# Mutating a minibinder against ribosomal protein L22

The starting design is a 91-residue, four-helix minibinder that lies against a mostly helical surface of its target, 50S ribosomal protein L22 from Thermoproteaceae.

Target sequence: MPSPLVLHRLLAVRSLALRRGVWFRVRPAARALIDAVIIHLRRGGRVKSPALIDALKRAVEEALSLAAPLRVKAKALGYAIAAKLGITVDEERAIALGIQWINTPKRYRGEMLLTWTVAP

Starting binder: MTYEEEVDKFEKLQKELFSVIENILENDDVSPETMEKYEKLSEQYDKQYEEHEKKIKSKSPEEFDEVDKRILFLIFGGFDGYYENLEEFLQ

In silico complex, binder last:
Amino acid sequence: MPSPLVLHRLLAVRSLALRRGVWFRVRPAARALIDAVIIHLRRGGRVKSPALIDALKRAVEEALSLAAPLRVKAKALGYAIAAKLGITVDEERAIALGIQWINTPKRYRGEMLLTWTVAP
Amino acid sequence: MTYEEEVDKFEKLQKELFSVIENILENDDVSPETMEKYEKLSEQYDKQYEEHEKKIKSKSPEEFDEVDKRILFLIFGGFDGYYENLEEFLQ
């Protein structure tokens, strides 16, 4: 496994997530893993453990998922959520709903959705 | 437990997580027990991080005492994250 290509990819993913303002929405343990691997690779090390490679892949996928074009993702989610709620939204409101869903922790999403059903 | 003691505990947990990751990275044969420890520390770290993040986000920067500044450093400062991400954290 070519370590310089892995290092370049991790730096690019981290930098993209930072520029998109989403790095700190990645789970803290996943960020810790990415940062530790970057340091290890800069020192000329290699990642050998298959289980750690799997964890690293999941951490990278999480960061990339959050860094994807937020507006497009939010619009798709917003329309899907609105359909489930039985409300009609235009594109602007679909994006707003989707952004709010993405930014709402799972345990609070029910309360968030109520605000959309009672204030049409 | 006092707020400062809670922050001491979080700091130790952070160090333990980084230490076990470094250990896995430096060794060829990593036991299932070591990977299980990594997973457990990761879950504990995520939980405590969220608790401390919520406390810090409830305050304005003018309200931060010295213990608050410690936790802000621990949340951002391990791998050069502190100043690069402070604006987003305080939003």

All structures and binding outcomes here come from computation, and none is measured.

The binder's first helix lays L17, F18, I21, I24 and L25 across a largely hydrophobic target patch that includes A29, A32, L33, V37 and L52. On its second helix, Y45, D46 and Y49 meet target R27, P28, A29 and R31. Binder D28 pairs with target K48, while binder F76 and N85 rest on target F24.

Each mutant is made from the best design so far, the parent sequence, and compared with it. Only improvements are carried forward.

## F18→L/D80→S

Problem: Is F18→L/D80→S predicted to bind more tightly or more loosely than the starting design?

Solution: More tightly, and it becomes the parent sequence. Binder position 18 gives up target A32, and loop residue S80 grazes target D35. Binder F89 gains contacts with target I39 and R42. Removing a negative charge near D35 may help, but neither mutation is tested alone.

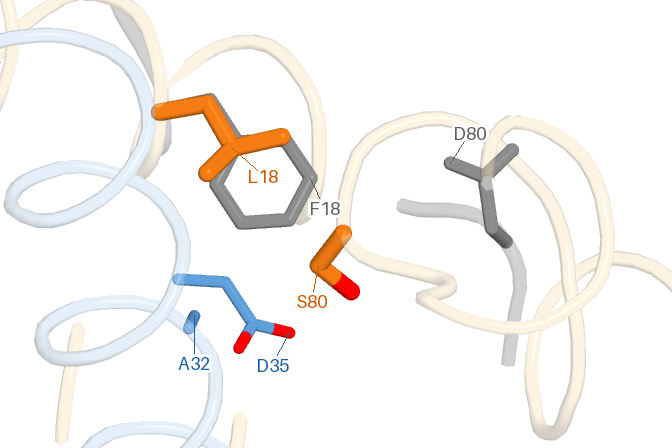
F18→L/D80→S near target A32 and D35, with the old binder laid onto the new pose; old side chains are gray, new ones orange and target residues blue. Throughout, dashed lines are the polar contacts of just the one model drawn; the text counts only contacts that most of the models share.

## D46→S

Problem: Would D46→S change predicted binding?

Solution: Yes, it is far weaker. On helix 2, serine keeps the hydrogen bond to target A29's backbone but loses the salt bridge to target R27, and the binder shifts. A small, neutral side chain apparently cannot replace the carboxylate here.

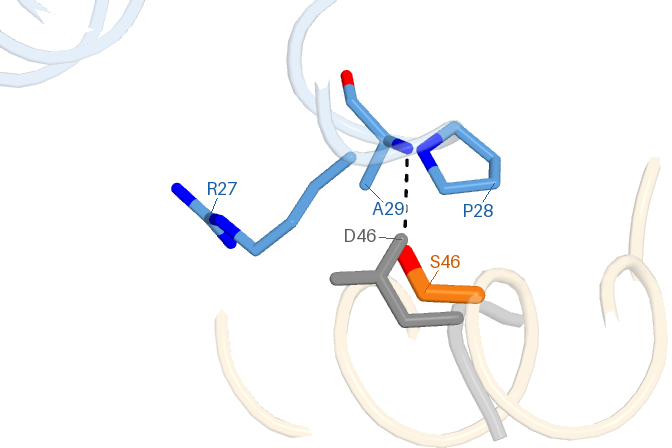
D46→S beside target R27, P28 and A29.

## I21→R/F89→M

Problem: Can I order I21→R/F89→M and expect to keep binding?

Solution: No, predicted binding drops sharply. In the parent sequence, I21 sits against target L33, and F89 meets target I39 and R42. The mutant has no reliable placement. A charge in the hydrophobic patch is a plausible cause, though F89→M may contribute.

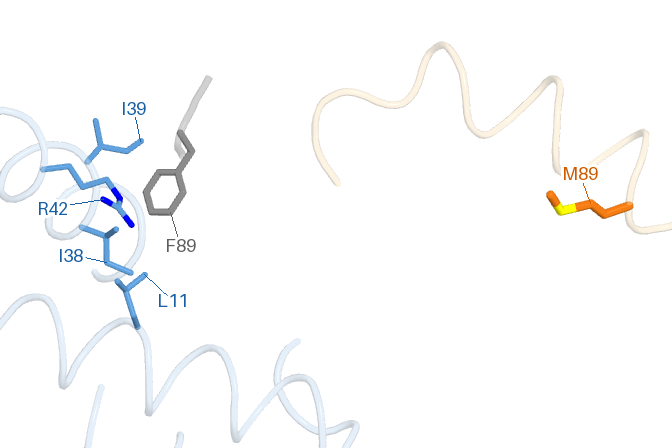
F89→M laid onto the earlier pose, near target L11, I38, I39 and R42.

## D28→Y/F76→D

Problem: Does D28→Y/F76→D lose predicted affinity?

Solution: Yes, a great deal, and no convincing complex emerges. Tyrosine cannot reproduce binder D28's salt bridge to target K48, and aspartate lacks the ring that binder F76 sets against target F24. Either loss could matter.

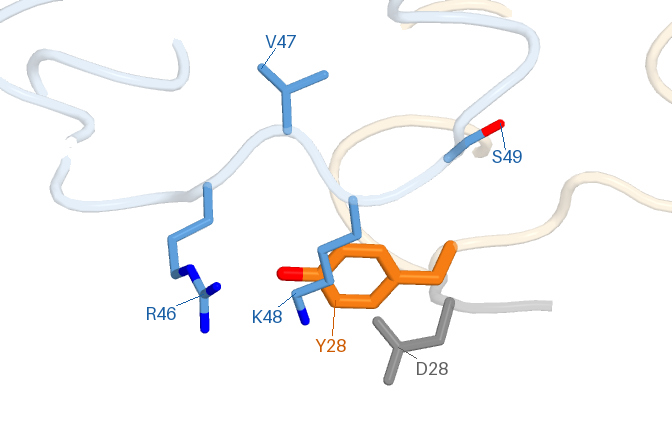
D28→Y laid onto the earlier pose, near target R46, V47, K48 and S49.

## S42→Y/F76→Y

Problem: Is S42→Y/F76→Y modelled as a tighter or a looser binder than the parent sequence?

Solution: Much looser, with its position on the target uncertain. Binder S42 only brushes target A29, so a bulky tyrosine may crowd that spot. The other mutation adds a hydroxyl to the ring facing target F24, and the two effects cannot be separated here.

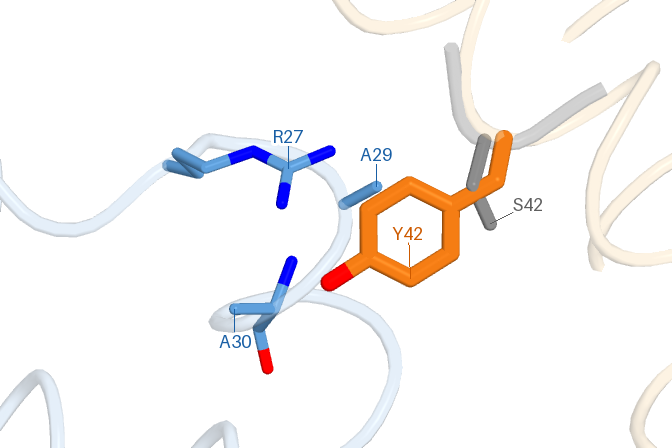
S42→Y near target R27, A29 and A30.

## E26→K/Y49→E

Problem: Would E26→K/Y49→E be expected to bind any differently?

Solution: Yes, far more weakly. Binder position 26 loses a glancing contact with target H40. Position 49 stays against target P28 and swaps its hydrogen bond to target R31 for a salt bridge. That new pairing seemingly fails to offset the lost ring, the charge reversal at 26, or both.

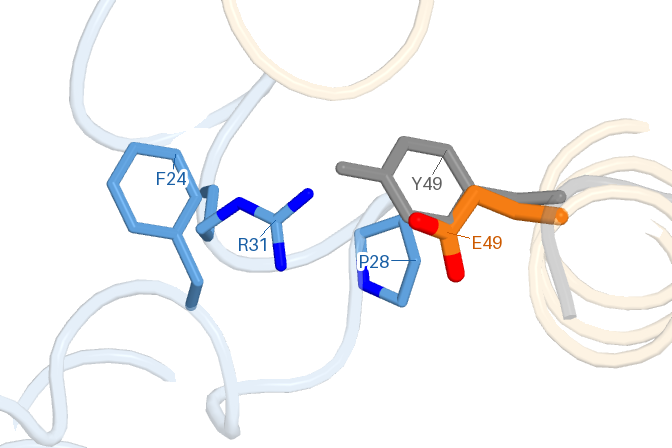
Y49→E beside target F24, P28 and R31.

## L17→Y/Y38→L/Y49→F/Y83→F

Problem: Can I make L17→Y/Y38→L/Y49→F/Y83→F without sacrificing predicted binding?

Solution: No, it falls steeply. Binder Y17 adds a hydrogen bond to target A29's backbone, and F83 reaches target R14. However, binder L38 leaves target A55, F49 lacks the hydroxyl that bonds to target R31, and E39 loses its salt bridge to target R58. These losses along helix 2 may outweigh the gains.

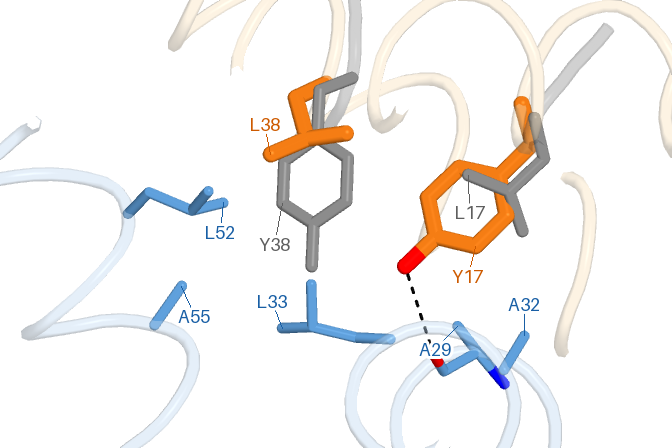
L17→Y/Y38→L among target A29, A32, L33, L52 and A55.

## L25→Q/F76→Y

Problem: Does computed affinity fall with L25→Q/F76→Y?

Solution: Yes, greatly, and the mutant cannot be placed with confidence. In the parent sequence, L25 nestles among target A36, V37, H40, V47 and L52. Polar glutamine probably suits that pocket poorly, although the added hydroxyl near target F24 again clouds the comparison.

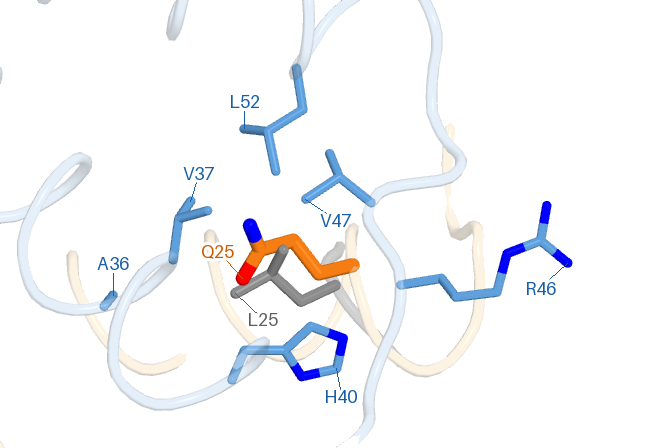
L25→Q laid onto the earlier pose, among target A36, V37, H40, V47 and L52.

## L18→F/I21→L/S80→L/F89→Y

Problem: Does L18→F/I21→L/S80→L/F89→Y tighten or loosen predicted binding?

Solution: It loosens it. Binder F18 and L21 add packing around target A32, L80 meets target R14, D35 and I39, and Y89 moves to target F24. Meanwhile, binder L17, Y38 and E39 lose target A29, A55 and R58, respectively. Added hydrophobic contact may not pay when existing interactions give way.

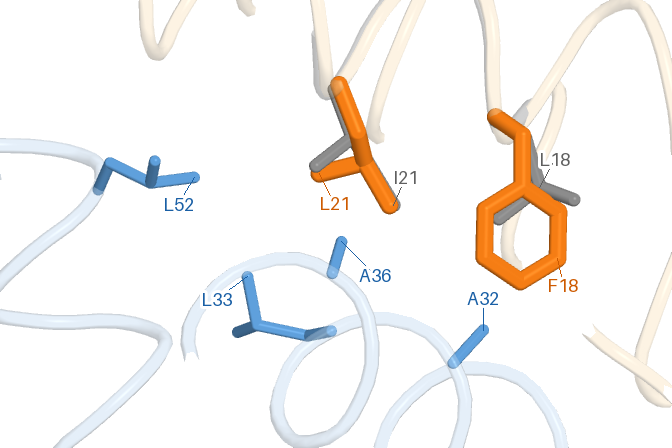
L18→F/I21→L near target A32, L33, A36 and L52.

## V30→D

Problem: Would V30→D alter modelled binding?

Solution: Yes, it is stronger, and D30 joins the parent sequence. Valine, in the loop after helix 1, only skims target S49, whereas aspartate rests against it and forms a hydrogen bond. This polar match likely explains the gain, which comes even as binder F89 leaves target I39 and R42.

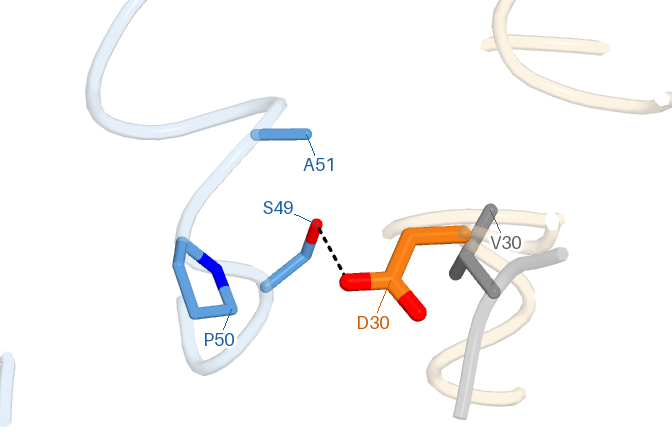
V30→D beside target S49, P50 and A51.

## L25→Y/D30→S/Y49→Q/N85→M

Problem: Can I order L25→Y/D30→S/Y49→Q/N85→M without worrying about binding?

Solution: No, a large drop is predicted, with no dependable binding geometry. The original residues touch the target's V37 pocket, S49, P28 and R31, and F24. Tyrosine may be too large for the pocket, but with so many sites changed, the cause stays open.

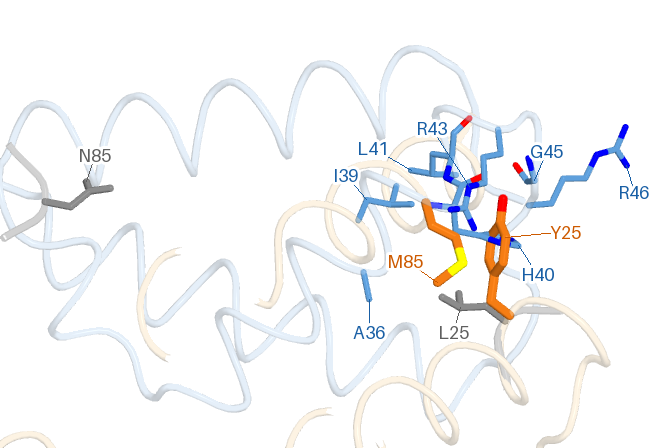
L25→Y/N85→M laid onto the earlier pose, near target A36, I39, H40 and R46.

## Y3→K/I75→L

Problem: Does Y3→K/I75→L cost any predicted affinity?

Solution: No, affinity is about the same, and the parent sequence stays. Binder position 3 has no lasting target contact either way, and position 75 gives up only faint touches on target F24 and R31. Both appear peripheral.

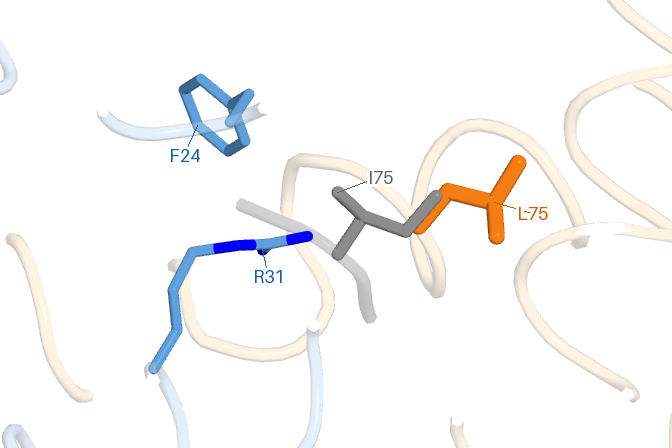
I75→L near target F24 and R31.

## D28→Q/D30→Y/Y49→D/N85→Y

Problem: Would D28→Q/D30→Y/Y49→D/N85→Y make a difference to computed binding?

Solution: Yes, it is much weaker, and the modelled complex is unreliable. The binder loop loses its acids facing target K48 and S49, position 49 loses its ring on target P28, and position 85 grows beside target F24. Several disruptions may add up.

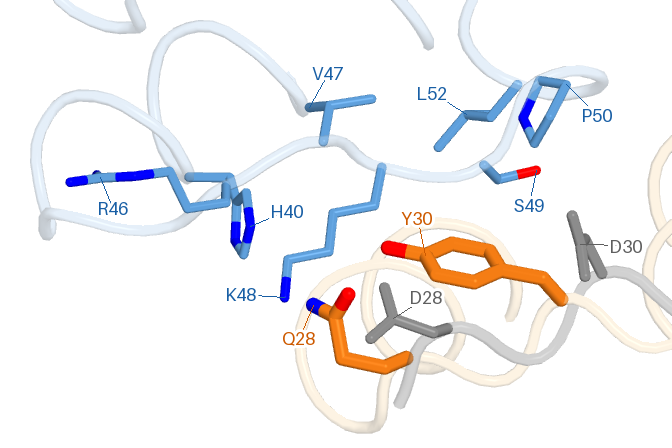
D28→Q/D30→Y near target R46, K48, S49 and P50.

## L25→A/M35→D

Problem: Is L25→A/M35→D expected to be a tighter or a looser binder?

Solution: Far looser, with no trustworthy placement. Alanine probably underfills the space that binder L25 occupies between target V37, H40, V47 and L52. Aspartate also puts a charge where binder M35 meets nonpolar target A51.

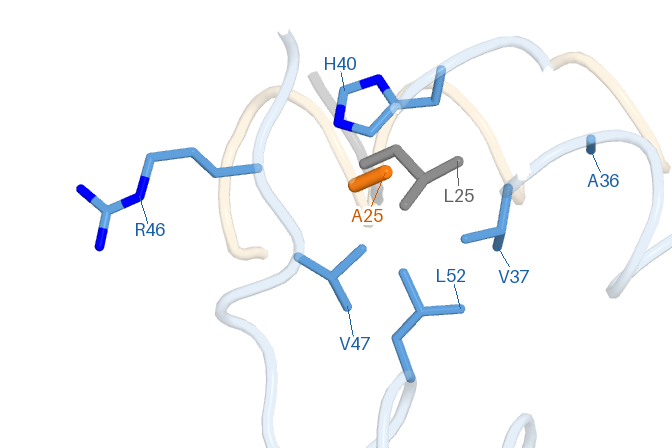
L25→A among target V37, H40, V47 and L52.

## N85→W

Problem: Can I introduce N85→W without giving up predicted binding?

Solution: Yes, it should hold steady, so the parent sequence is unchanged. Both asparagine and tryptophan at this binder loop position lean on target F24, although the binder shifts. The larger ring seems tolerated but brings no clear benefit.

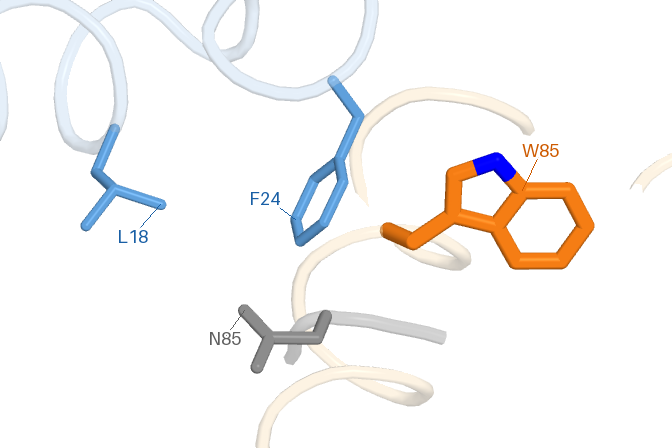
N85→W near target L18 and F24.

## I24→T/N85→I

Problem: Does I24→T/N85→I lose modelled affinity?

Solution: Yes, by a wide margin. Binder T24 still touches target L52 but offers less hydrophobic surface. Binder positions 85 and 76 both lose target F24, so weaker packing at either site could be responsible.

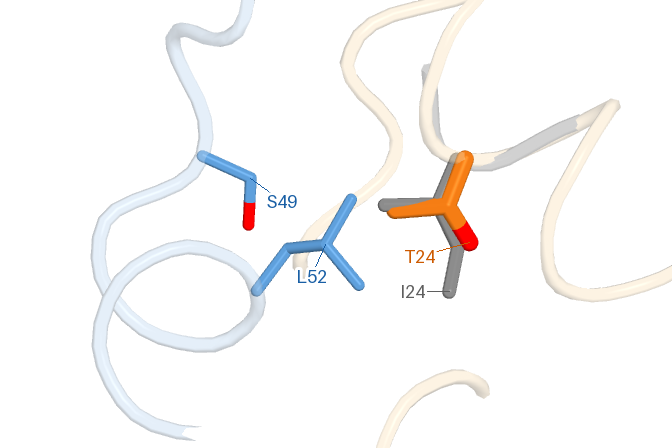
I24→T beside target S49 and L52.

## I75→M/F76→Y/G77→P/G81→P

Problem: Is predicted binding tighter or looser with I75→M/F76→Y/G77→P/G81→P?

Solution: Tighter, and all four mutations enter the parent sequence. Binder M75 grazes target R31, Y76 keeps the ring on target F24, and neither proline makes a lasting target contact. The contacts do not explain the gain. Replacing flexible glycines with prolines may stiffen helix 3's end and the following loop. Tyrosine at 76 is acceptable here, which casts suspicion on its earlier companions, S42→Y and L25→Q.

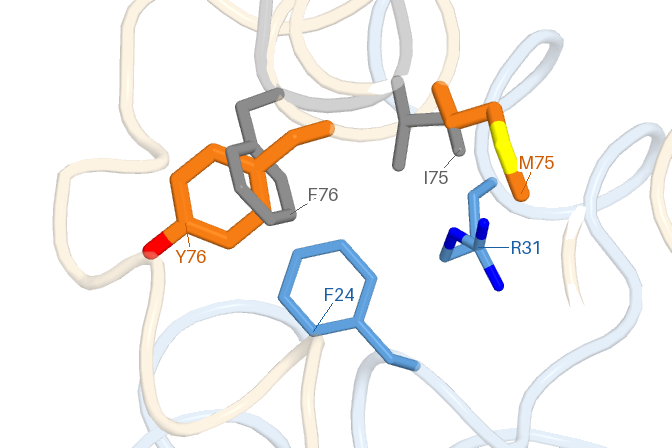
I75→M/F76→Y beside target F24 and R31.

## Y38→Q/F89→D

Problem: Would Y38→Q/F89→D be predicted to bind differently from the parent sequence?

Solution: Yes, much more weakly. Binder position 38 loses target A55, and neighbouring E39 loses its salt bridge to target R58. Position 89 trades packing on target F24 for a salt bridge to target R42, apparently too little to make up for the missing rings.

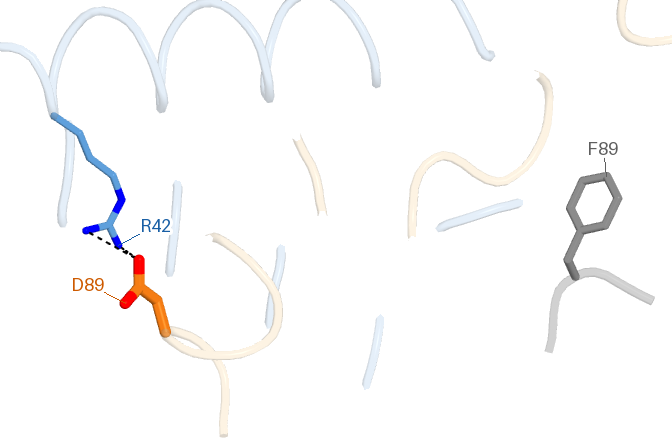
F89→D near target R42, with the old binder laid onto the new pose.

## D28→F/D30→Y/Y76→M/F79→K

Problem: Can I order D28→F/D30→Y/Y76→M/F79→K and expect binding to hold?

Solution: No, predicted binding drops heavily, and the binder shifts. Its new loop rings touch target K48, S49 and P50, but the hydrogen bond to S49 is gone. Binder M76 scarcely reaches target F24, and position 79 has no stable contact either way. The lost hydrogen bond and aromatic packing are plausible causes.

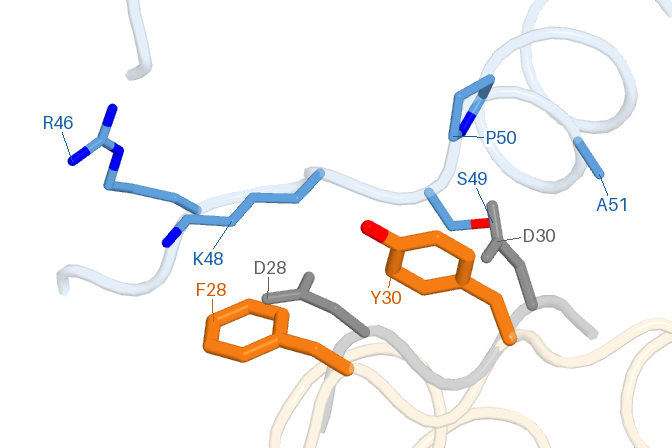
D28→F/D30→Y beside target K48, S49 and P50.

## The final design

The best design carries F18→L/V30→D/I75→M/F76→Y/G77→P/D80→S/G81→P. It is predicted to bind far better than the starting design, and its interface is modelled with confidence.

Final binder: MTYEEEVDKFEKLQKELLSVIENILENDDDSPETMEKYEKLSEQYDKQYEEHEKKIKSKSPEEFDEVDKRILFLMYPGFSPYYENLEEFLQ

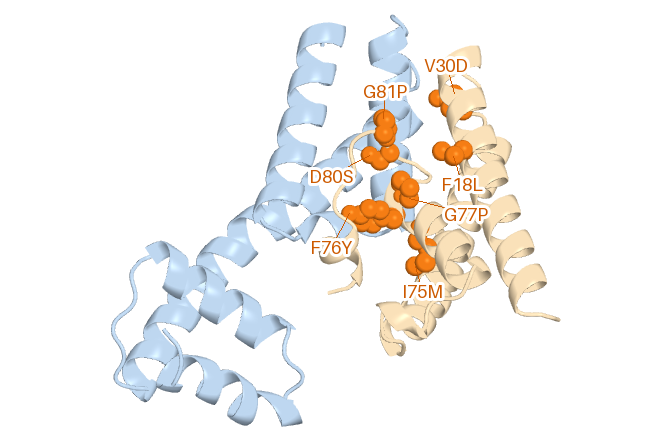
The whole final complex, with the target pale blue, the binder pale orange and side chains that differ from the start as orange spheres.

## What this target wants from a binder

The predictions favor an aliphatic face on helix 1, with binder L17, I21, I24 and L25 covering target A29, L33, L52 and the V37 pocket. They also favor well-placed acids: binder D46 at target R27 and binder D30 at target S49, each supported by a single mutation. Binder D28 at target K48 and E39 at target R58 have less direct support.

On helix 2, the favored design sets M35 on target A51, Y38 on target A55, and Y45 and Y49 on target P28, with Y49 also hydrogen bonding to target R31. Aromatic rings at binder positions 76 and 89 cover target F24. Prolines at 77 and 81 are favored only as part of a combined change.

The predictions argue against removing the acid at binder position 46. More tentatively, since these mutations come in groups, they disfavor polar residues on helix 1's hydrophobic face, resizing L25, replacing the loop acids, adding bulk at 42, and taking the rings from positions 38, 49 or 76.